How can a small protein grip a surface that mixes greasy side chains with charged ones? Covering nonpolar atoms releases ordered water, but covering a polar group costs energy unless the binder supplies a new partner for it. The target posing this problem is an ester cyclase from Halobacteria, possibly a single domain of it, and the binder is a 65-residue miniprotein.

Target sequence: MAQATSDIEQCVKEWIDIWNNGAYERLPDVLDESATVYDPGAPGGVLEGRDEFEVHLQELRTGFPDFTIEIGEMLSEDGVVMTEWTATATHDGQFNDIPATNRKIELQGMSKTVVRDGQIVEDQVCHDFYAFLEQLGLTDE

Starting binder: HKYTFKDLEKKAIRLLIEKAKRAKEAHEKDPSLPFFAIARGFGGVPYESDPERVDEVIKELKKLL

A model of the two together, with the target as the first chain:
């Protein structure tokens, strides 16, 4: 039981490390081929499958080459990992249709990650996307 | 630990509610801003990308608190 809990938290730590390093070749180790990733920063808010996620991560790291997730609290129960995190980045490239603003972001968020058979089958990224837009200077507010 | 698993789960639900409210308000003020989906995963609350249905989703999320 303690071993199984440690294994699923380690899976999510590897997942976050892939985000931080753009380590696309490691995705099959942690992400199910048909996994669903809900991410407010993705076009349409959802990515269906490993290939869609890889494209999204490539775009993210093009726009924000120094994108880094720092883990705060991480706790797991019954195959679910809850992660509190802070993301920092500098908008130094094209991201979707948004040319580089050279502004820095710092976002705090939460993720709910479902792990089955050693792989992520669902990840829900929870952050305030409009705070992200505000920090980039893209809102009237 | 500062939190339990349930504490983190509820924190995430409150964050989803707060961002849903902000999304709706921002979209009403400027419909050209990209609307982002309300992420789900807590007790089967539906994924929603329709600004007109955001209040229904907020109601469902509050039931999980």
């Amino acid at each position: 039981m303690a071993q199984a809990t440690s294994d699923i938290e380690q899976c999510v730590k590897e997942w976050i490390d892939i985000w931080n390093n753009g380590a696309y070749e490691r995705l099959p180790d942690v992400l199910d081929e048909s996994a669903t990733v809900y991410d407010p920063g993705a076009p349409g808010g959802v990515l269906e499958g490993r290939d869609e996620f890889e494209v999204h991560l490539q775009e993210l790291r093009t726009g924000f080459p120094d994108f880094t997730i720092e883990i705060g609290e991480m706790l797991s129960e019954d195959g679910v990992v809850m992660t509190e995190w802070t993301a920092t980045a500098t908008h130094d490239g094209q991201f979707n249709d948004i040319p580089a603003t050279n502004r820095k972001i710092e976002l705090q968020g939460m993720s709910k990650t479902v792990v089955r058979d050693g792989q992520i089958v669902e990840d829900q990224v929870c952050h305030d996307f409009y705070a992200f837009l505000e920090q980039l200077g893209l809102t009237d507010e | 630990h500062k939190y339990t698993f349930k504490d983190l789960e509820k924190k995430a639900i409150r964050l989803l509610i707060e961002k849903a409210k902000r999304a709706k308000e921002a979209h009403e003020k400027d419909p050209s801003l990209p609307f982002f989906a309300i992420a789900r995963g807590f007790g089967g609350v539906p994924y929603e990308s329709d600004p007109e249905r955001v209040d229904e989703v907020i109601k469902e999320l509050k039931k999980l608190l």

All structures and binding effects described here come from computation, not from measurements at the bench.

At the outset, the binder's first helix lies across target strands bearing Leu75, Met82 and Met110 and reaches toward the target's Asp128 and Tyr130. The loop after that helix runs past the target's Pro40, Gln124 and Tyr38. Every edit is made in the binder, and each mutant is built from and compared with the template, the best design so far.

What do the loop edits Lys2→Val and Ala37→Asp do together?

Prediction: The pair is predicted to be harmless, and the template stays. Position 2 has no steady contact with either side chain. Ala37 only grazes the target's Gly44, and aspartate finds no lasting partner, so there seems to be little at stake.

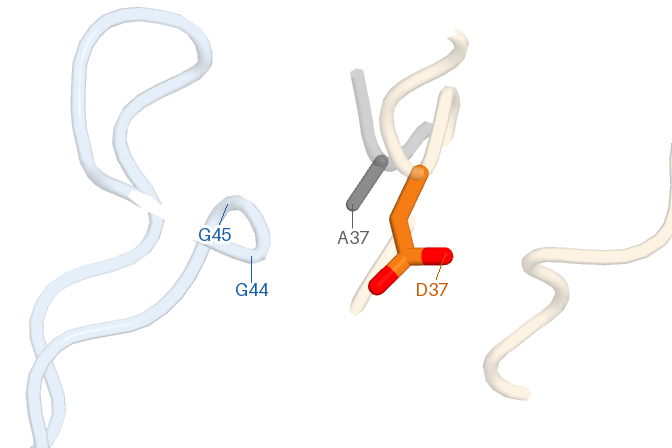
Ala37→Asp near the target's Gly44 and Gly45, with the old side chain in gray, the new one in orange and target residues in blue. The close-ups each come from a single predicted structure, whose polar contacts are dashed; the text goes by what most predictions agree on, which may be fewer bonds.

How does Phe5→Trp, early in the first helix, affect binding?

Prediction: Predicted binding is weaker, so phenylalanine remains. Both rings rest on the target's Leu75, Ser76, Glu77, Val80 and Met82, and the mutant even adds contacts from the binder's Phe42 to the target's Met110 and Ser111. The contacts do not explain the loss, though the larger indole may fit less comfortably.

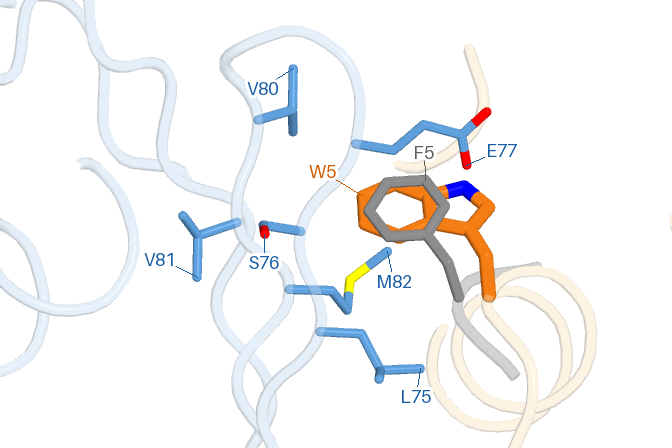
Phe5→Trp beside the target's Leu75, Glu77, Val80 and Met82.

What follows from combining Lys6→Glu and Ala26→Leu in the helix with Phe36→Tyr in the loop?

Prediction: Predicted affinity is about the same, and no edit is kept. Position 6 stays clear of the target, while leucine at 26 meets the target's Tyr130 just as alanine does. Tyrosine at 36 retains the target's Phe129 but lets go of Pro40 and Tyr130, with no evident net cost.

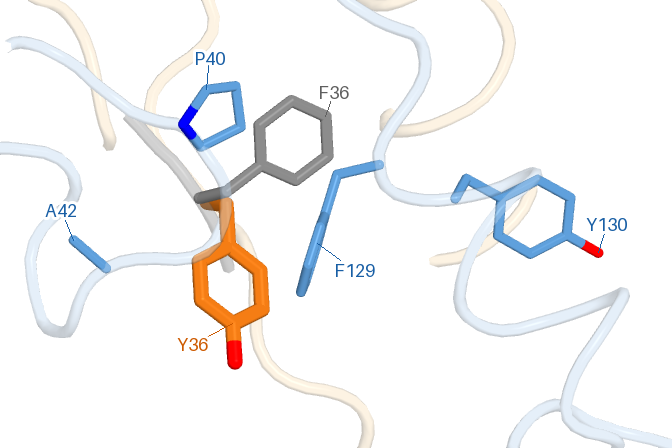
Phe36→Tyr with the target's Pro40, Phe129 and Tyr130.

What happens with the helix edit Arg22→His?

Prediction: The modelled interaction gets stronger, and this mutant becomes the template. Arginine forms salt bridges with the target's Asp128 and Glu134. Histidine hydrogen-bonds to the same acids and also settles against the target's Tyr130 and Ala131. A compact polar ring probably suits this spot because it serves both the carboxylates and their nonpolar neighbours.

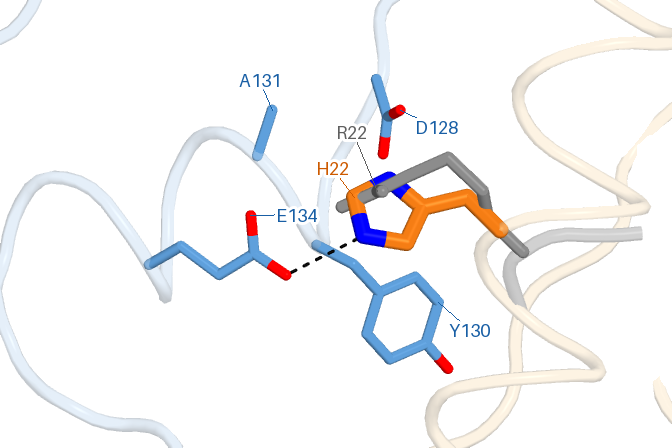
Arg22→His among the target's Asp128, Tyr130, Ala131 and Glu134.

How does the binder respond to Phe5→Ser in the helix with Gly41→Phe in the loop?

Prediction: Predicted affinity is far lower, with no reliable placement on the target, and the template stands. Serine is too small to replace Phe5 on the patch around the target's Leu75, Val80 and Met82. Gly41 comes close enough for its backbone to hydrogen-bond to the target's Lys112, so a ring there may not fit. Either edit could be responsible.

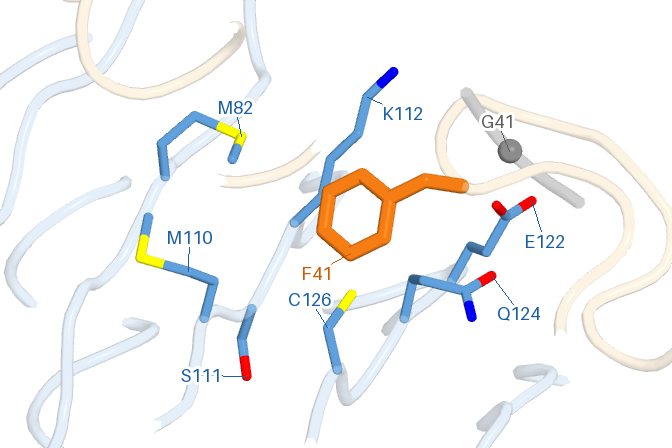
Gly41→Phe, with the mutant laid onto the template's pose, near the target's Met82, Lys112 and Gln124.

What is the effect of Phe35→Leu and Arg40→Lys, both in the loop?

Prediction: The modelled interaction is essentially unchanged, and neither edit is carried forward. Phe35 merely brushes the target's Tyr130, whereas leucine bonds to it through the backbone. Lysine preserves arginine's contact with the target's Tyr38 and adds a backbone hydrogen bond to Gln124. Extra hydrogen bonds need not improve a design.

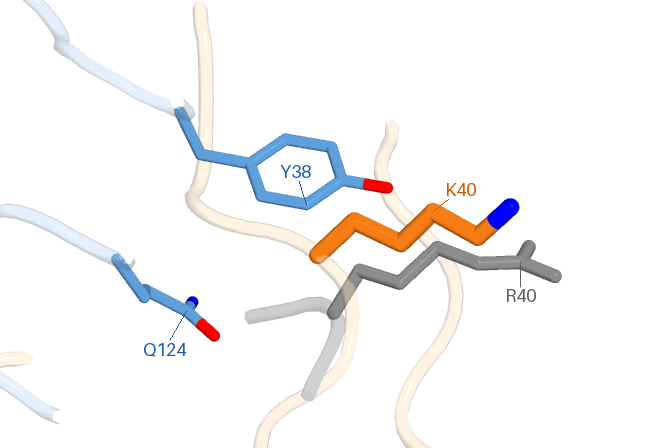
Arg40→Lys next to the target's Tyr38 and Gln124.

What comes of pairing Leu15→Lys in the helix with Leu33→Asn in the loop?

Prediction: The pair is predicted to be very harmful and is discarded, as the binder no longer docks convincingly. In the template, Leu15 covers the target's Gly109, Met110 and Cys126, and Leu33 leans on the target's Tyr130. Placing a charge or an amide against these surfaces probably costs hydration, though the two effects cannot be separated.

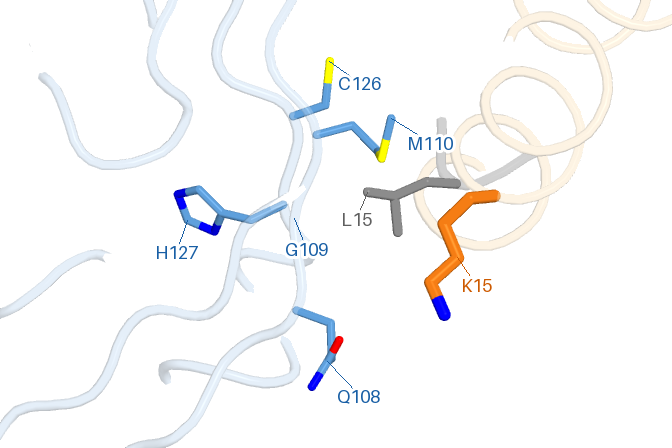
Leu15→Lys, with the mutant laid onto the template's pose, by the target's Gly109, Met110 and Cys126.

How do the helix edits Lys19→Asn and Ala26→Leu fare alongside Ile38→Val in the loop?

Prediction: Predicted affinity is higher, and all three enter the template. Lys19 rests on the target's Asp128; asparagine keeps that contact, touches Pro40 and hydrogen-bonds to the backbone of Phe129. Leu26 extends from the target's Tyr130 to Thr139. Where isoleucine only skims the target's Gln124, Val38 bonds to it through the backbone and meets the target's Tyr38 and Gly45.

The design improves even though the binder's His22 loses its bond to the target's Glu134. No single edit can take the credit, and Ala26→Leu has already appeared in a mutant that brings no gain.

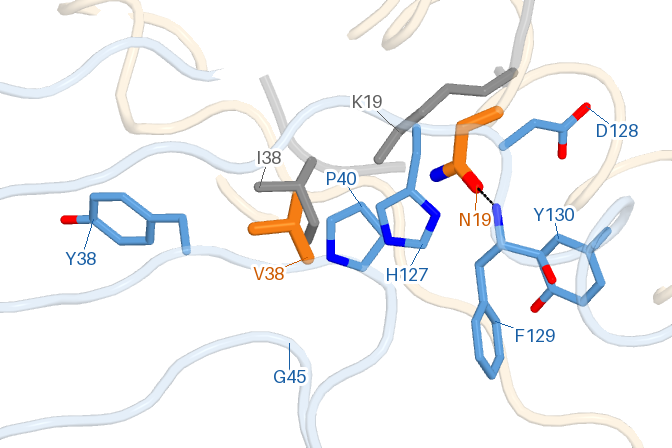
Lys19→Asn and Ile38→Val with the target's Tyr38, Pro40, Gly45, Asp128 and Phe129.

What does Val38→Ala do in the loop?

Prediction: Predicted binding holds level, so valine stays. Alanine trades the target's Tyr38 for Asp39 and Pro40, while keeping Gly45 and the backbone bond to Gln124. That bond needs no particular side chain, which may explain the tolerance.

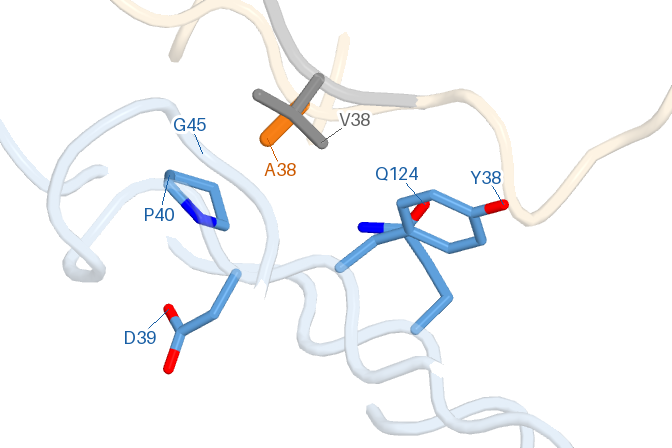
Val38→Ala beside the target's Tyr38, Asp39, Pro40, Gly45 and Gln124.

What results from Glu9→Asp and Asn19→Tyr, both in the helix?

Prediction: The modelled interaction gets much weaker, leaving no trustworthy pose, and the template is retained. Glu9 lies against the target's Met82, and aspartate is shorter and less favorable in a helix. Asn19 nestles by the target's Pro40 and Asp128 and bonds to the backbone of Phe129, where tyrosine may be too bulky. Which edit matters more is unresolved.

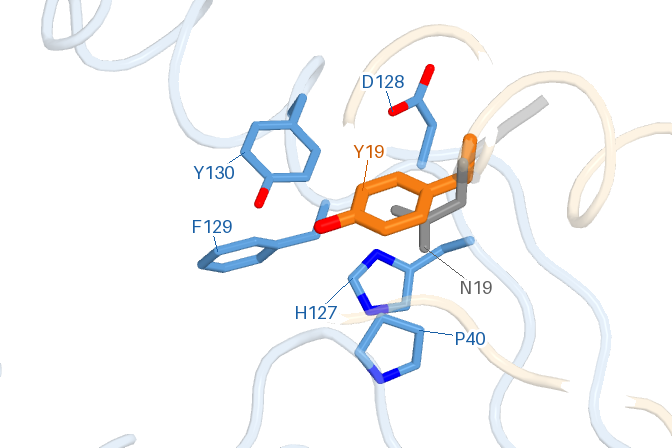
Asn19→Tyr, with the mutant laid onto the template's pose, near the target's Pro40, Asp128 and Phe129.

How does His22→Tyr in the helix work with Arg40→Ile in the loop?

Prediction: Predicted affinity is lower, and both edits are dropped. Tyrosine still touches the target's Tyr130 but loses histidine's hydrogen bond to Asp128. Isoleucine gives up arginine's contact with the target's Tyr38 and its backbone bond to Gln124. Leaving the acid without its ring partner is a plausible cost, although this pair does not isolate it.

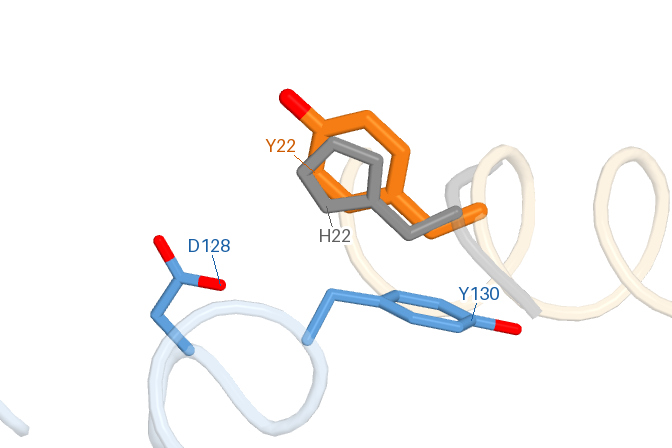
His22→Tyr with the target's Asp128 and Tyr130.

What happens when the loop receives Asp30→Asn and Arg40→Lys?

Prediction: Predicted binding is stronger, making this mutant the template. Asp30 has no steady contact, while asparagine lightly touches the target's Thr139 and Glu141. Lys40 makes no lasting contact, giving up arginine's hold on the target's Tyr38 and Gln124. Meanwhile the binder's His22 regains the target's Ala131 and its bond to Glu134. Removing a negative charge near an acidic region may help, but neither edit is tested alone.

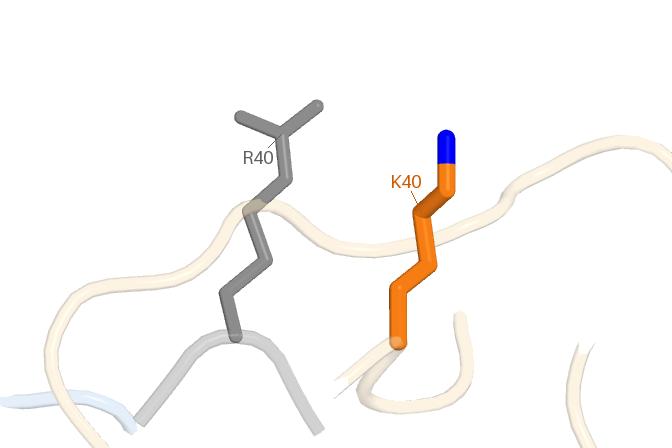
Arg40→Lys, with the earlier binder laid onto the new pose and no target residue close enough to be drawn.

What is the effect of Leu26→Val in the helix with Phe35→Leu in the loop?

Prediction: The combination is predicted to be harmful and is set aside. Leu26 spans the target's Tyr130, Glu134 and Thr139, but valine reaches only Tyr130. Position 35 just grazes that tyrosine with either side chain. The binder's Asn19 also shifts its bond from the backbone of the target's Phe129 to that of His127. Valine is the likelier cause, since Phe35→Leu is tolerated in an earlier mutant.

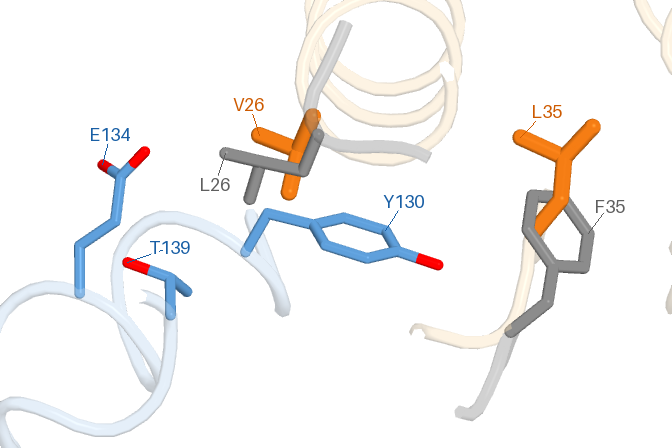
Leu26→Val and Phe35→Leu near the target's Tyr130, Glu134 and Thr139.

And if Leu26→Val is paired with another helix edit, Leu16→Phe?

Prediction: The modelled interaction gets weaker, so both leucines remain. Phenylalanine keeps leucine's contact with the target's Cys126 and adds Gln124. Valine holds the target's Tyr130 and Thr139 but misses Glu134, and the binder's Asn19 again loses the target's Phe129. Valine's short reach and poor helix propensity could explain both mutants that carry it, though its companion edits may contribute.

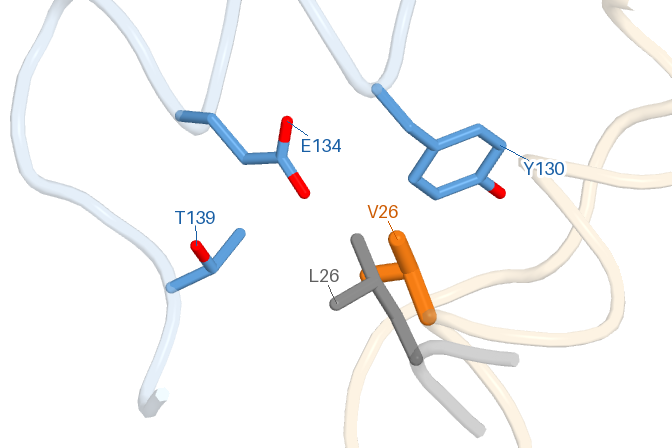
Leu26→Val with the target's Tyr130, Glu134 and Thr139.

What does Leu16→Val do by itself?

Prediction: Predicted affinity falls, and the template is unchanged. Both side chains touch the target's Cys126, and the binder's Phe42 now does too, so the contacts offer no explanation. Leucine may simply fill this space and support the helix better.

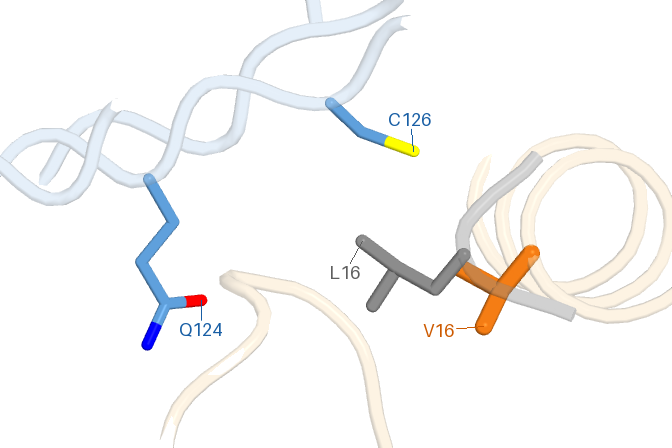
Leu16→Val beside the target's Gln124 and Cys126.

How does the binder fare with Leu16→Tyr in the helix plus Phe36→Met and Val38→Ile in the loop?

Prediction: Predicted binding is far weaker, and none is adopted. Tyrosine keeps the target's Cys126 and gains a hydrogen bond to Gln124. Methionine retains the backbone bond to the target's Tyr130, but swaps phenylalanine's packing against Phe129, Tyr130 and Leu133 for Pro40. Position 38 goes from no steady contact to a faint one with the target's Gln124. Lost aromatic packing and a poor fit at 16 are both plausible causes.

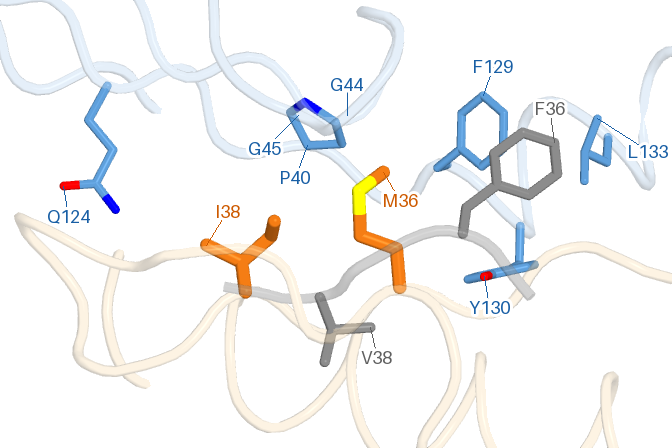
Phe36→Met and Val38→Ile among the target's Pro40, Gln124, Phe129, Tyr130 and Leu133.

What follows from the loop edit Phe42→Glu?

Prediction: This edit is predicted to be harmful, so phenylalanine stays. The ring lies against the target's Met82 and Lys112, whereas glutamate finds no steady partner, not even that lysine. The binder's Gly41 also loses its backbone bond to the target's Gln124. The site appears to reward nonpolar cover more than a complementary charge.

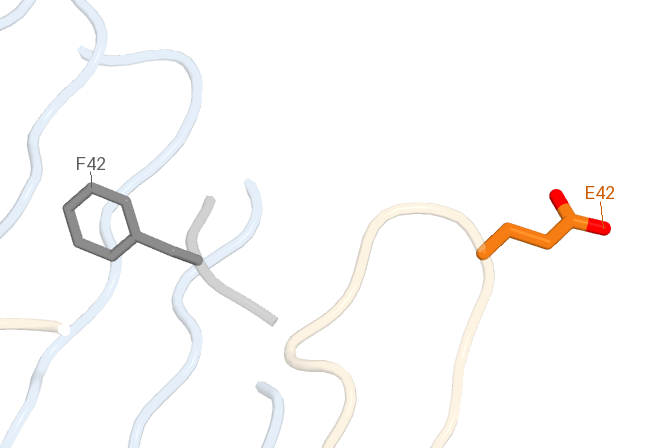
Phe42→Glu, with the earlier binder laid onto the new pose and no target residue close enough to be drawn.

The best design overall carries Lys19→Asn, Arg22→His, Ala26→Leu, Asp30→Asn, Ile38→Val and Arg40→Lys. Its predicted binding is far stronger than that of the starting binder, and its interface is modelled with confidence.

Final binder: HKYTFKDLEKKAIRLLIENAKHAKELHEKNPSLPFFAVAKGFGGVPYESDPERVDEVIKELKKLL

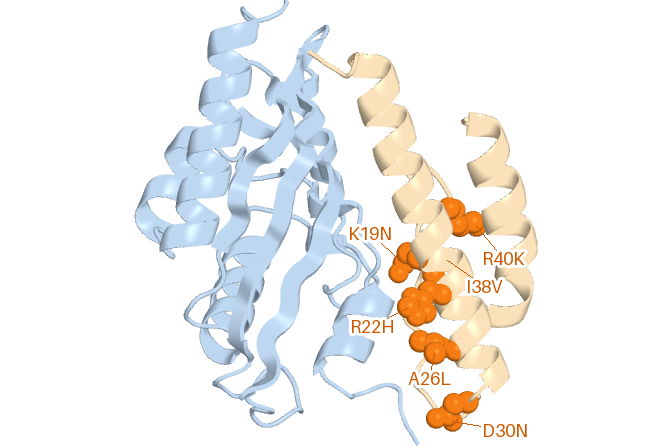
The whole final complex, with the target pale blue, the binder pale orange and side chains that differ from the start as orange spheres.

What, then, does this target want? Along its strands, the predictions favor well-fitted nonpolar side chains: the binder's Phe5 and Phe42 around the target's Met82, and the binder's Leu15 and Leu16 by the target's Cys126. Around the target's Asp128, Tyr130 and Glu134, they favor compact hydrogen-bonding groups, most clearly histidine at binder position 22 and, less certainly, asparagine at 19. Leucine at 26 and an aromatic ring at 36 complete that patch, while Gly41 lets the binder's backbone approach the target's Gln124. Binder positions 2, 6, 35, 37 and 38 appear more forgiving.

The predictions argue against enlarging Phe5, shrinking Leu16 or putting an acid at 42. On the weaker evidence of combined edits, they also disfavor serine at 5, polar replacements at 15 and 33, bulky rings at 16, 19 and 41, tyrosine at 22 and valine at 26.